Engineer: The binder covers a mostly helical surface of Sec8, an exocyst complex component from Ixodidae ticks, where hydrophobic side chains lie among charged ones and short loops.

The target sequence is MKLNKDLSSIDEAMTACLQQRKHRYIFEGLGHLIASILINSTSSIQKVNENGIKKVCRDIFAMQQNLTSITMNREVALDYARQYFELFYHSPEDILNLIVEHGAQFQEMEYKNVLLLLHRSLPSSDRDPDSLDALLSRLRDILNEVAVAI

The starting design, a 91-residue minibinder, is MSKEEKFWKKFIFDLKELLKLLREALEVILTGDDDEKEEVIDKVKEIKGKVEEVLDEVEDDSGVSEETKELAKKAIRFLKPLVKFLINLLK

Analyst: That design is our first reference, and it meets the target with helices 1 and 3. All structures and outcomes here are model predictions, so experiments might show something different.

Engineer: Does K37L/K91E improve recognition of the target?

Analyst: No, predicted recognition worsens sharply. Replacing binder K37 in helix 2 removes a like charge near target K55, but the leucine finds no steady partner. Binder K91, at the chain's end, hydrogen-bonds to K55 through backbone, whereas glutamate hardly reaches it. The seemingly favorable charges do not pay off.

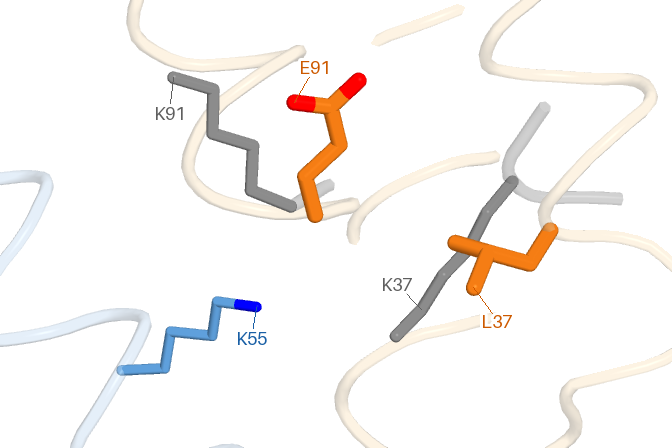
Binder substitutions K37L/K91E near target K55, with old side chains gray, new ones orange and target residues blue. Here and below, any dashes link polar atoms that lie close in one sampled model; some don't hold up in repeat predictions, and the text doesn't count them.

Engineer: What is your verdict on K16H/T31E: a help, a hindrance, or neither?

Analyst: A major hindrance to predicted binding. In helix 1, binder K16 forms a salt bridge with target D11, while T31 grazes target I45, K47 and N49. Mostly neutral histidine would bridge poorly, but the mutant has no reliable placement, so the cause is uncertain.

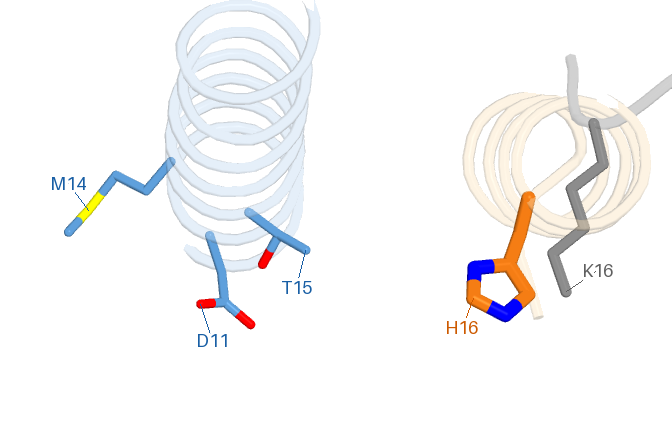
Binder K16H beside target D11, M14 and T15.

Engineer: K16R/A75V would impair recognition. True?

Analyst: True, and severely in the prediction, which settles on no clear pose. Arginine keeps the charge that pairs with target D11, so charge alone is not enough. Binder A75 in helix 3 rests against target F27, where branched valine may fit badly.

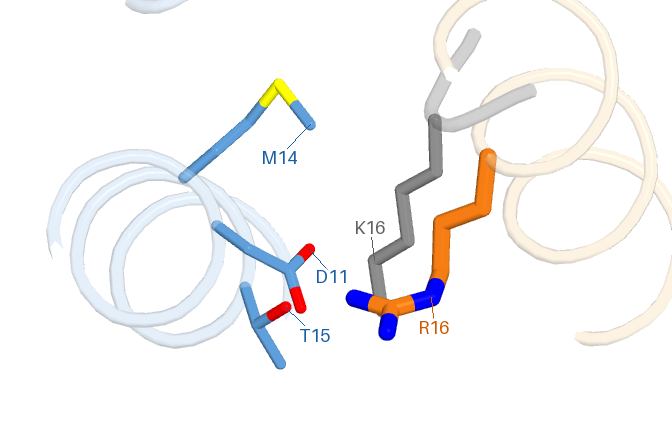
Binder K16R laid onto the reference pose, near target D11, M14 and T15.

Engineer: I'm worried L15F/I29V might wreck binding. Should I be?

Analyst: No, it is expected to enhance it. In helix 1, binder L15 contacts target M14, while phenylalanine reaches target L30 and I34, plausibly filling that hydrophobic patch better. V29 loses isoleucine's packing on target K55 but keeps the backbone hydrogen bond to target N49. The pair carries forward as the reference.

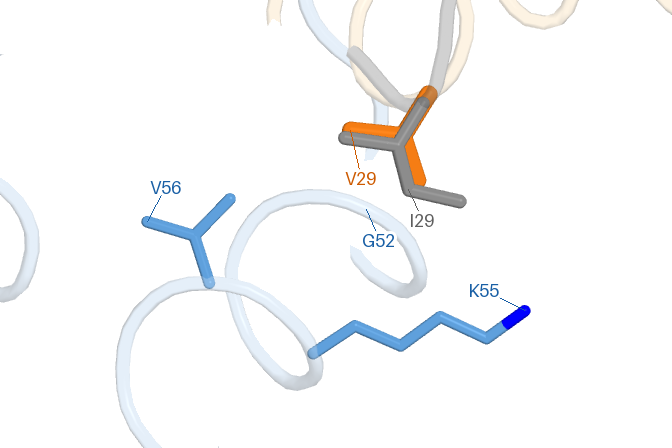
Binder I29V beside target G52, K55 and V56.

Engineer: Does E5R/E27D confer better recognition?

Analyst: No, computed recognition falls a long way. Binder position 5 has no steady target contact with either residue, and shortening E27 removes only a faint touch on target I45. Packing is lost elsewhere, including binder F15 on target I34, but the local contacts do not explain so large a drop.

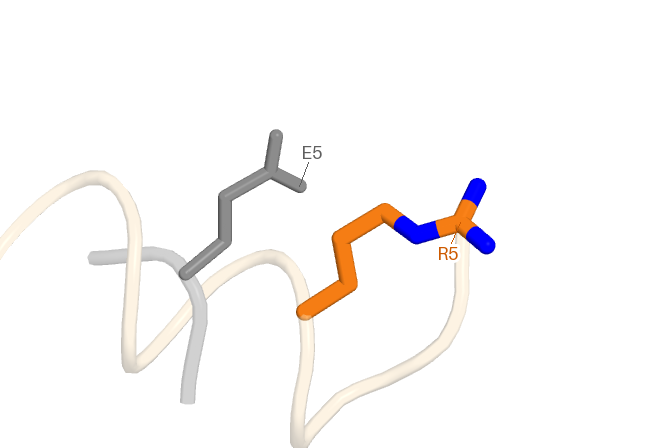
Binder E5R, with the old binder laid onto the new pose and no target residue close enough to draw.

Engineer: Is F78L/L89Q a help, a hindrance, or neither?

Analyst: A large predicted hindrance, with no dependable pose. In helix 3, binder F78 lies against target F27, L30 and L67, and L89 against target K55 and V56. Shrinking one and making the other polar probably weakens both hydrophobic anchors.

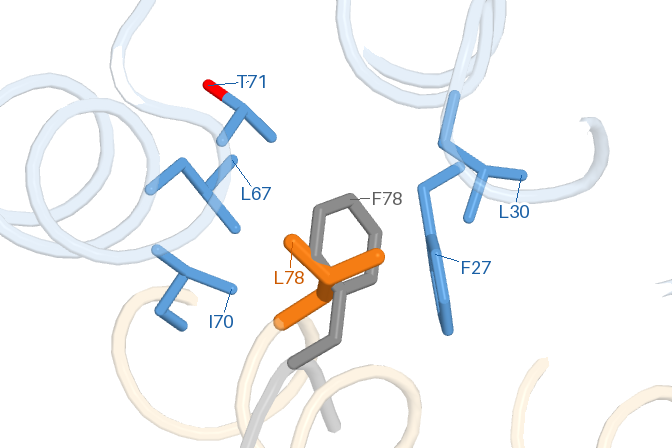
Binder F78L laid onto the reference pose, among target F27, L30, L67, I70 and T71.

Engineer: My claim is that F15M/L19S impairs recognition. True?

Analyst: True, modelled recognition declines. Methionine gives up binder F15's packing on target L30 and I34 and just brushes M14. Small, polar serine scarcely touches target I37, which binder L19 covers. This stretch seems to need hydrophobic bulk.

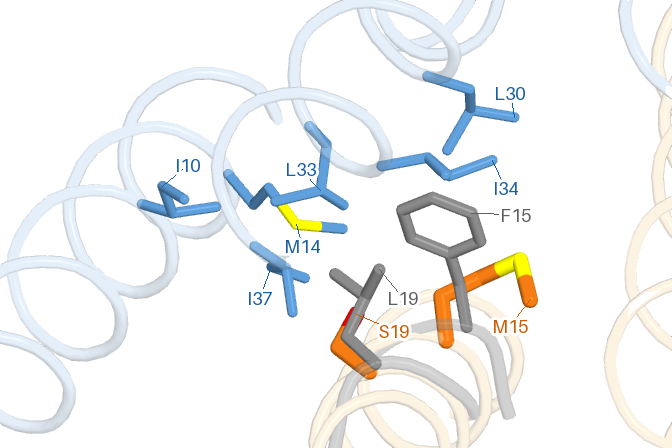
Binder F15M/L19S near target M14, L30, L33, I34 and I37.

Engineer: Should I worry that L82P/L89R wrecks binding?

Analyst: Yes, binding is predicted to worsen greatly, and the pose becomes uncertain. Binder L82 only skims target M63, but proline there could disrupt helix 3. Arginine at 89 would put positive charge beside target K55, where leucine packs.

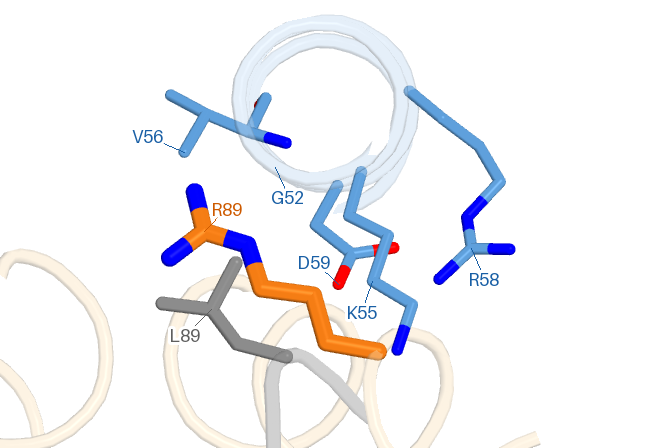
Binder L89R laid onto the reference pose, near target K55, V56, R58 and D59.

Engineer: Does F78G/F85L improve recognition?

Analyst: No, it is predicted to be far poorer. Glycine leaves binder position 78 almost out of touch with target F27 and L30. Leucine at binder 85 keeps target D59 and M63 but loses L38 and I60. Both rings apparently provide reach that the smaller residues lack.

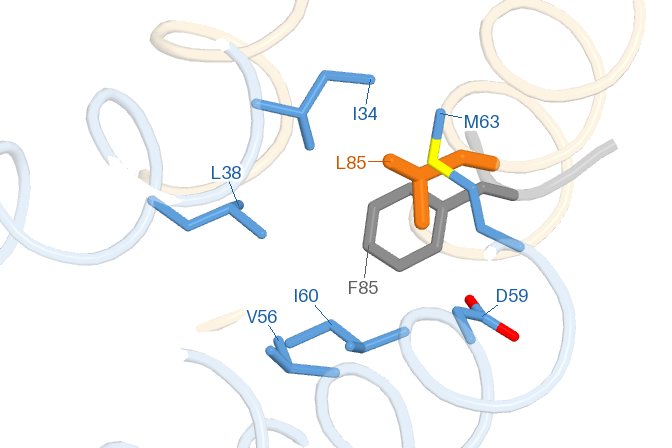
Binder F85L among target L38, V56, D59, I60 and M63.

Engineer: What is your verdict on K16I/N88S?

Analyst: A help, by prediction. Binder position 16 trades its salt bridge with target D11 for packing on target T15 and L18. Binder N88 hardly meets target D59, whereas serine hydrogen-bonds to it. Either gain could be responsible, and that salt bridge looks dispensable. Both substitutions join the reference.

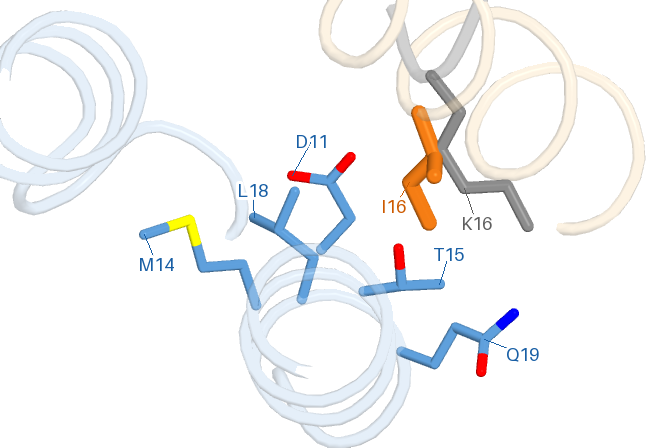
Binder K16I beside target D11, T15 and L18.

Engineer: L30R/F85W would impair recognition. Is that true?

Analyst: Yes, the predicted damage is large, leaving no trustworthy pose. Binder L30, in helix 1, nestles among target I45, V48, G52, I53 and V56, an unlikely home for a charge. Tryptophan may also be too big for binder F85's site by target L38 and I60.

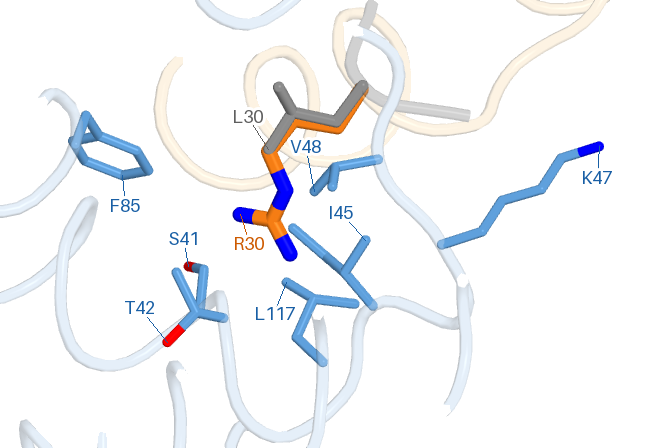
Binder L30R laid onto the reference pose, near target I45, K47, V48 and F85.

Engineer: I'm concerned that I12H/V29T might ruin binding. Should I be?

Analyst: Somewhat, since binding is expected to worsen. In helix 1, binder I12 contacts target I26, while histidine meets target M14 instead. Threonine at binder 29 packs against target G52 and K55 but lacks the backbone bond to N49. Added polarity may unsettle the helix's seating.

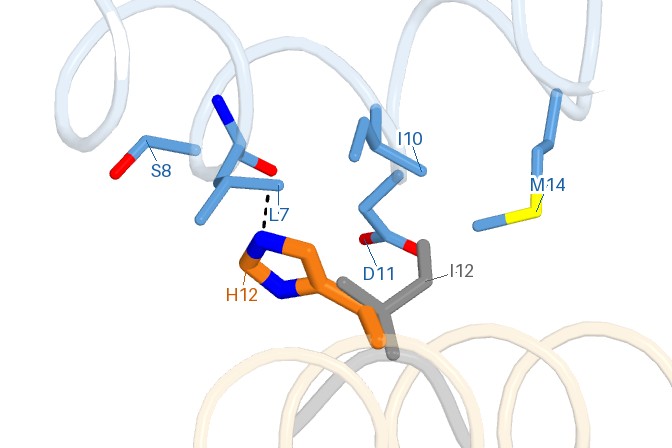
Binder I12H, with the old binder laid onto the new pose, near target D11 and M14.

Engineer: Does L22A/L89K give improved recognition?

Analyst: No, predicted recognition drops steeply, without a convincing pose. Alanine is probably too short to replace binder L22, in helix 1, against target I34 and I37. Lysine at 89 replaces leucine's packing on target V56 with a charge near K55.

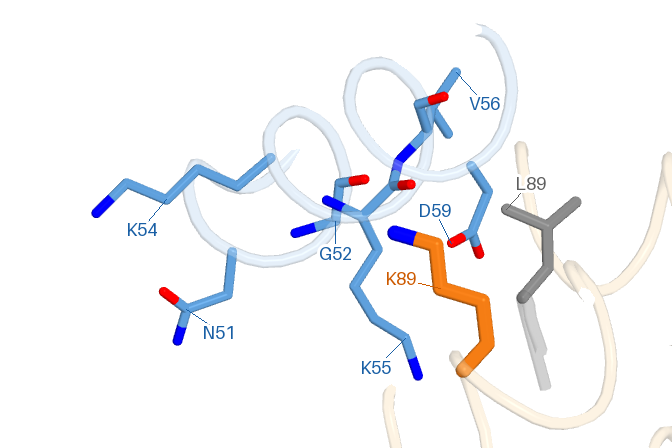
Binder L89K laid onto the reference pose, near target K55, V56 and D59.

Engineer: Would you call A75L/S88N a help, a hindrance, or neither?

Analyst: A hindrance to computed binding. Restoring asparagine at binder 88 loses the hydrogen bond to target D59. Leucine at 75 still contacts target F27, but binder F11 and F15 no longer do, so its bulk may displace them.

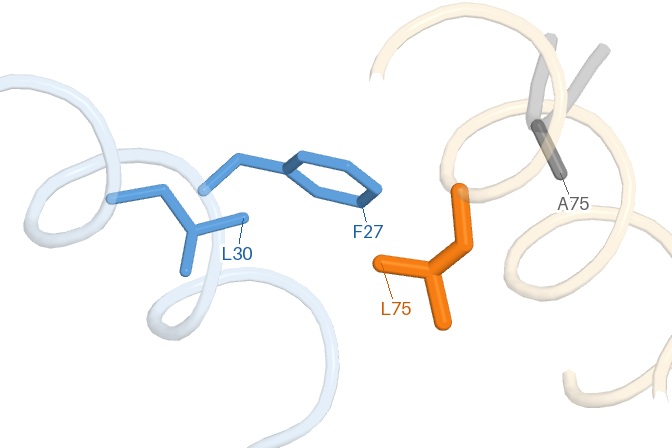
Binder A75L beside target F27 and L30.

Engineer: True or not: L30P/L82Y would impair recognition?

Analyst: True, with a heavy predicted loss and no firm placement. Besides packing, binder L30 forms backbone hydrogen bonds with target N49, which proline could distort. Binder L82 has only a glancing contact with target I34, and tyrosine there might disturb the binder's own packing.

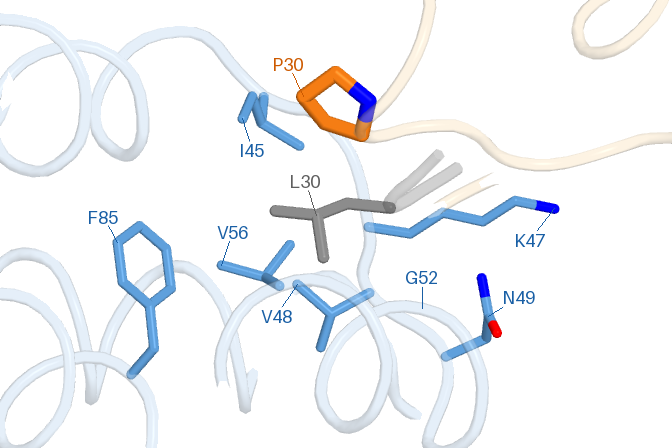
Binder L30P laid onto the reference pose, near target I45, V48, N49 and G52.

Engineer: Might T31E/F78M wreck binding?

Analyst: Yes, binding is predicted to be much worse, and no pose is well supported. Binder T31 lies against target K47, so glutamate looks complementary, yet both mutants containing it fare badly. Flexible methionine may not replace binder F78's ring among target F27, L30, L67, I70 and T71.

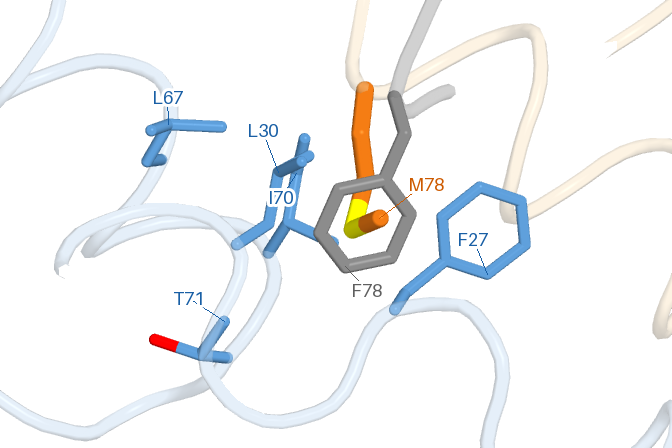
Binder F78M laid onto the reference pose, among target F27, L30, L67, I70 and T71.

Engineer: Does R23E/F85L improve recognition?

Analyst: No, modelled recognition worsens. Binder R23 in helix 1 packs against target L7 and forms a salt bridge with D11, while glutamate loses both and touches target L3. Leucine at binder 85 again misses target L38 and I60.

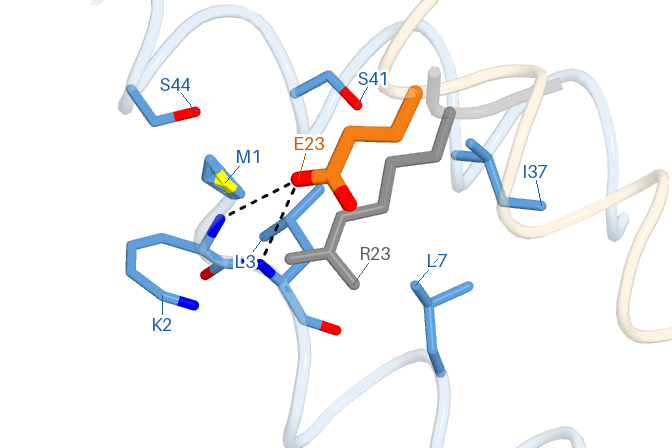
Binder R23E near target L3, L7, I37 and S41.

Engineer: What is your verdict on L19Y/P81F?

Analyst: A serious predicted hindrance, with the pose unresolved. Binder L19 fits against target I37, and P81 in helix 3 against target N66, L67 and I70. Large rings may overcrowd either site.

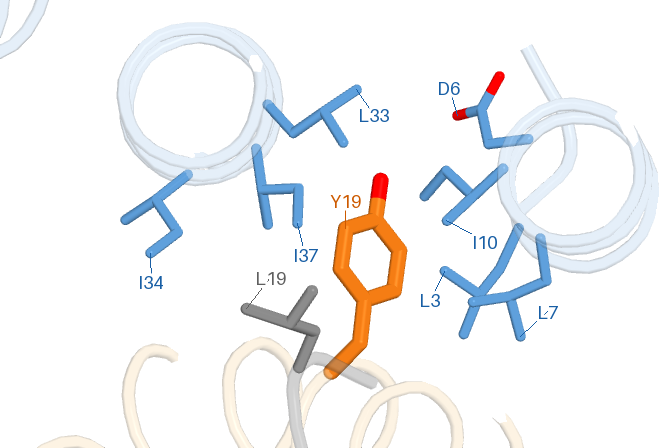
Binder L19Y laid onto the reference pose, near target L33, I34 and I37.

Engineer: Which design comes out best overall?

Analyst: The one carrying L15F/K16I/I29V/N88S, predicted to be far better than the start, with a confidently modelled interface.

Its sequence is MSKEEKFWKKFIFDFIELLKLLREALEVVLTGDDDEKEEVIDKVKEIKGKVEEVLDEVEDDSGVSEETKELAKKAIRFLKPLVKFLISLLK

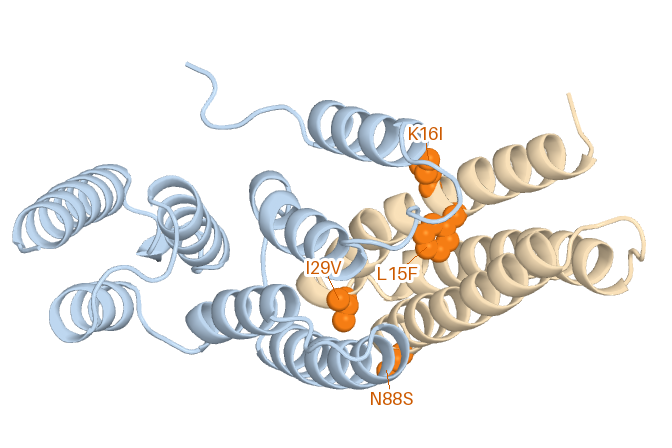
The final complex, with the target pale blue, the binder pale orange and side chains that differ from the start as orange spheres.

Engineer: So what does this target want from a binder?

Analyst: The predictions favor a broad hydrophobic face across two helices, though paired substitutions leave each residue's share uncertain. They favor phenylalanine at binder 15 and 78, against target F27 and L30, and at binder 85, reaching target L38 and I60. Aliphatic side chains suit binder 12, 16, 19, 22, 26 and 89, as well as 30, which fills the pocket by target I45 and V48. Binder A75 and P81 appear best kept compact.

The favored polar contacts are binder R23 with target D11, binder S88 with target D59, and the backbone bonds from binder V29 and L30 to target N49. The predictions argue against shrinking the aromatic anchors, putting charged or polar side chains at binder 30 or 89, introducing new prolines into the helices, and relying on charge complementarity alone.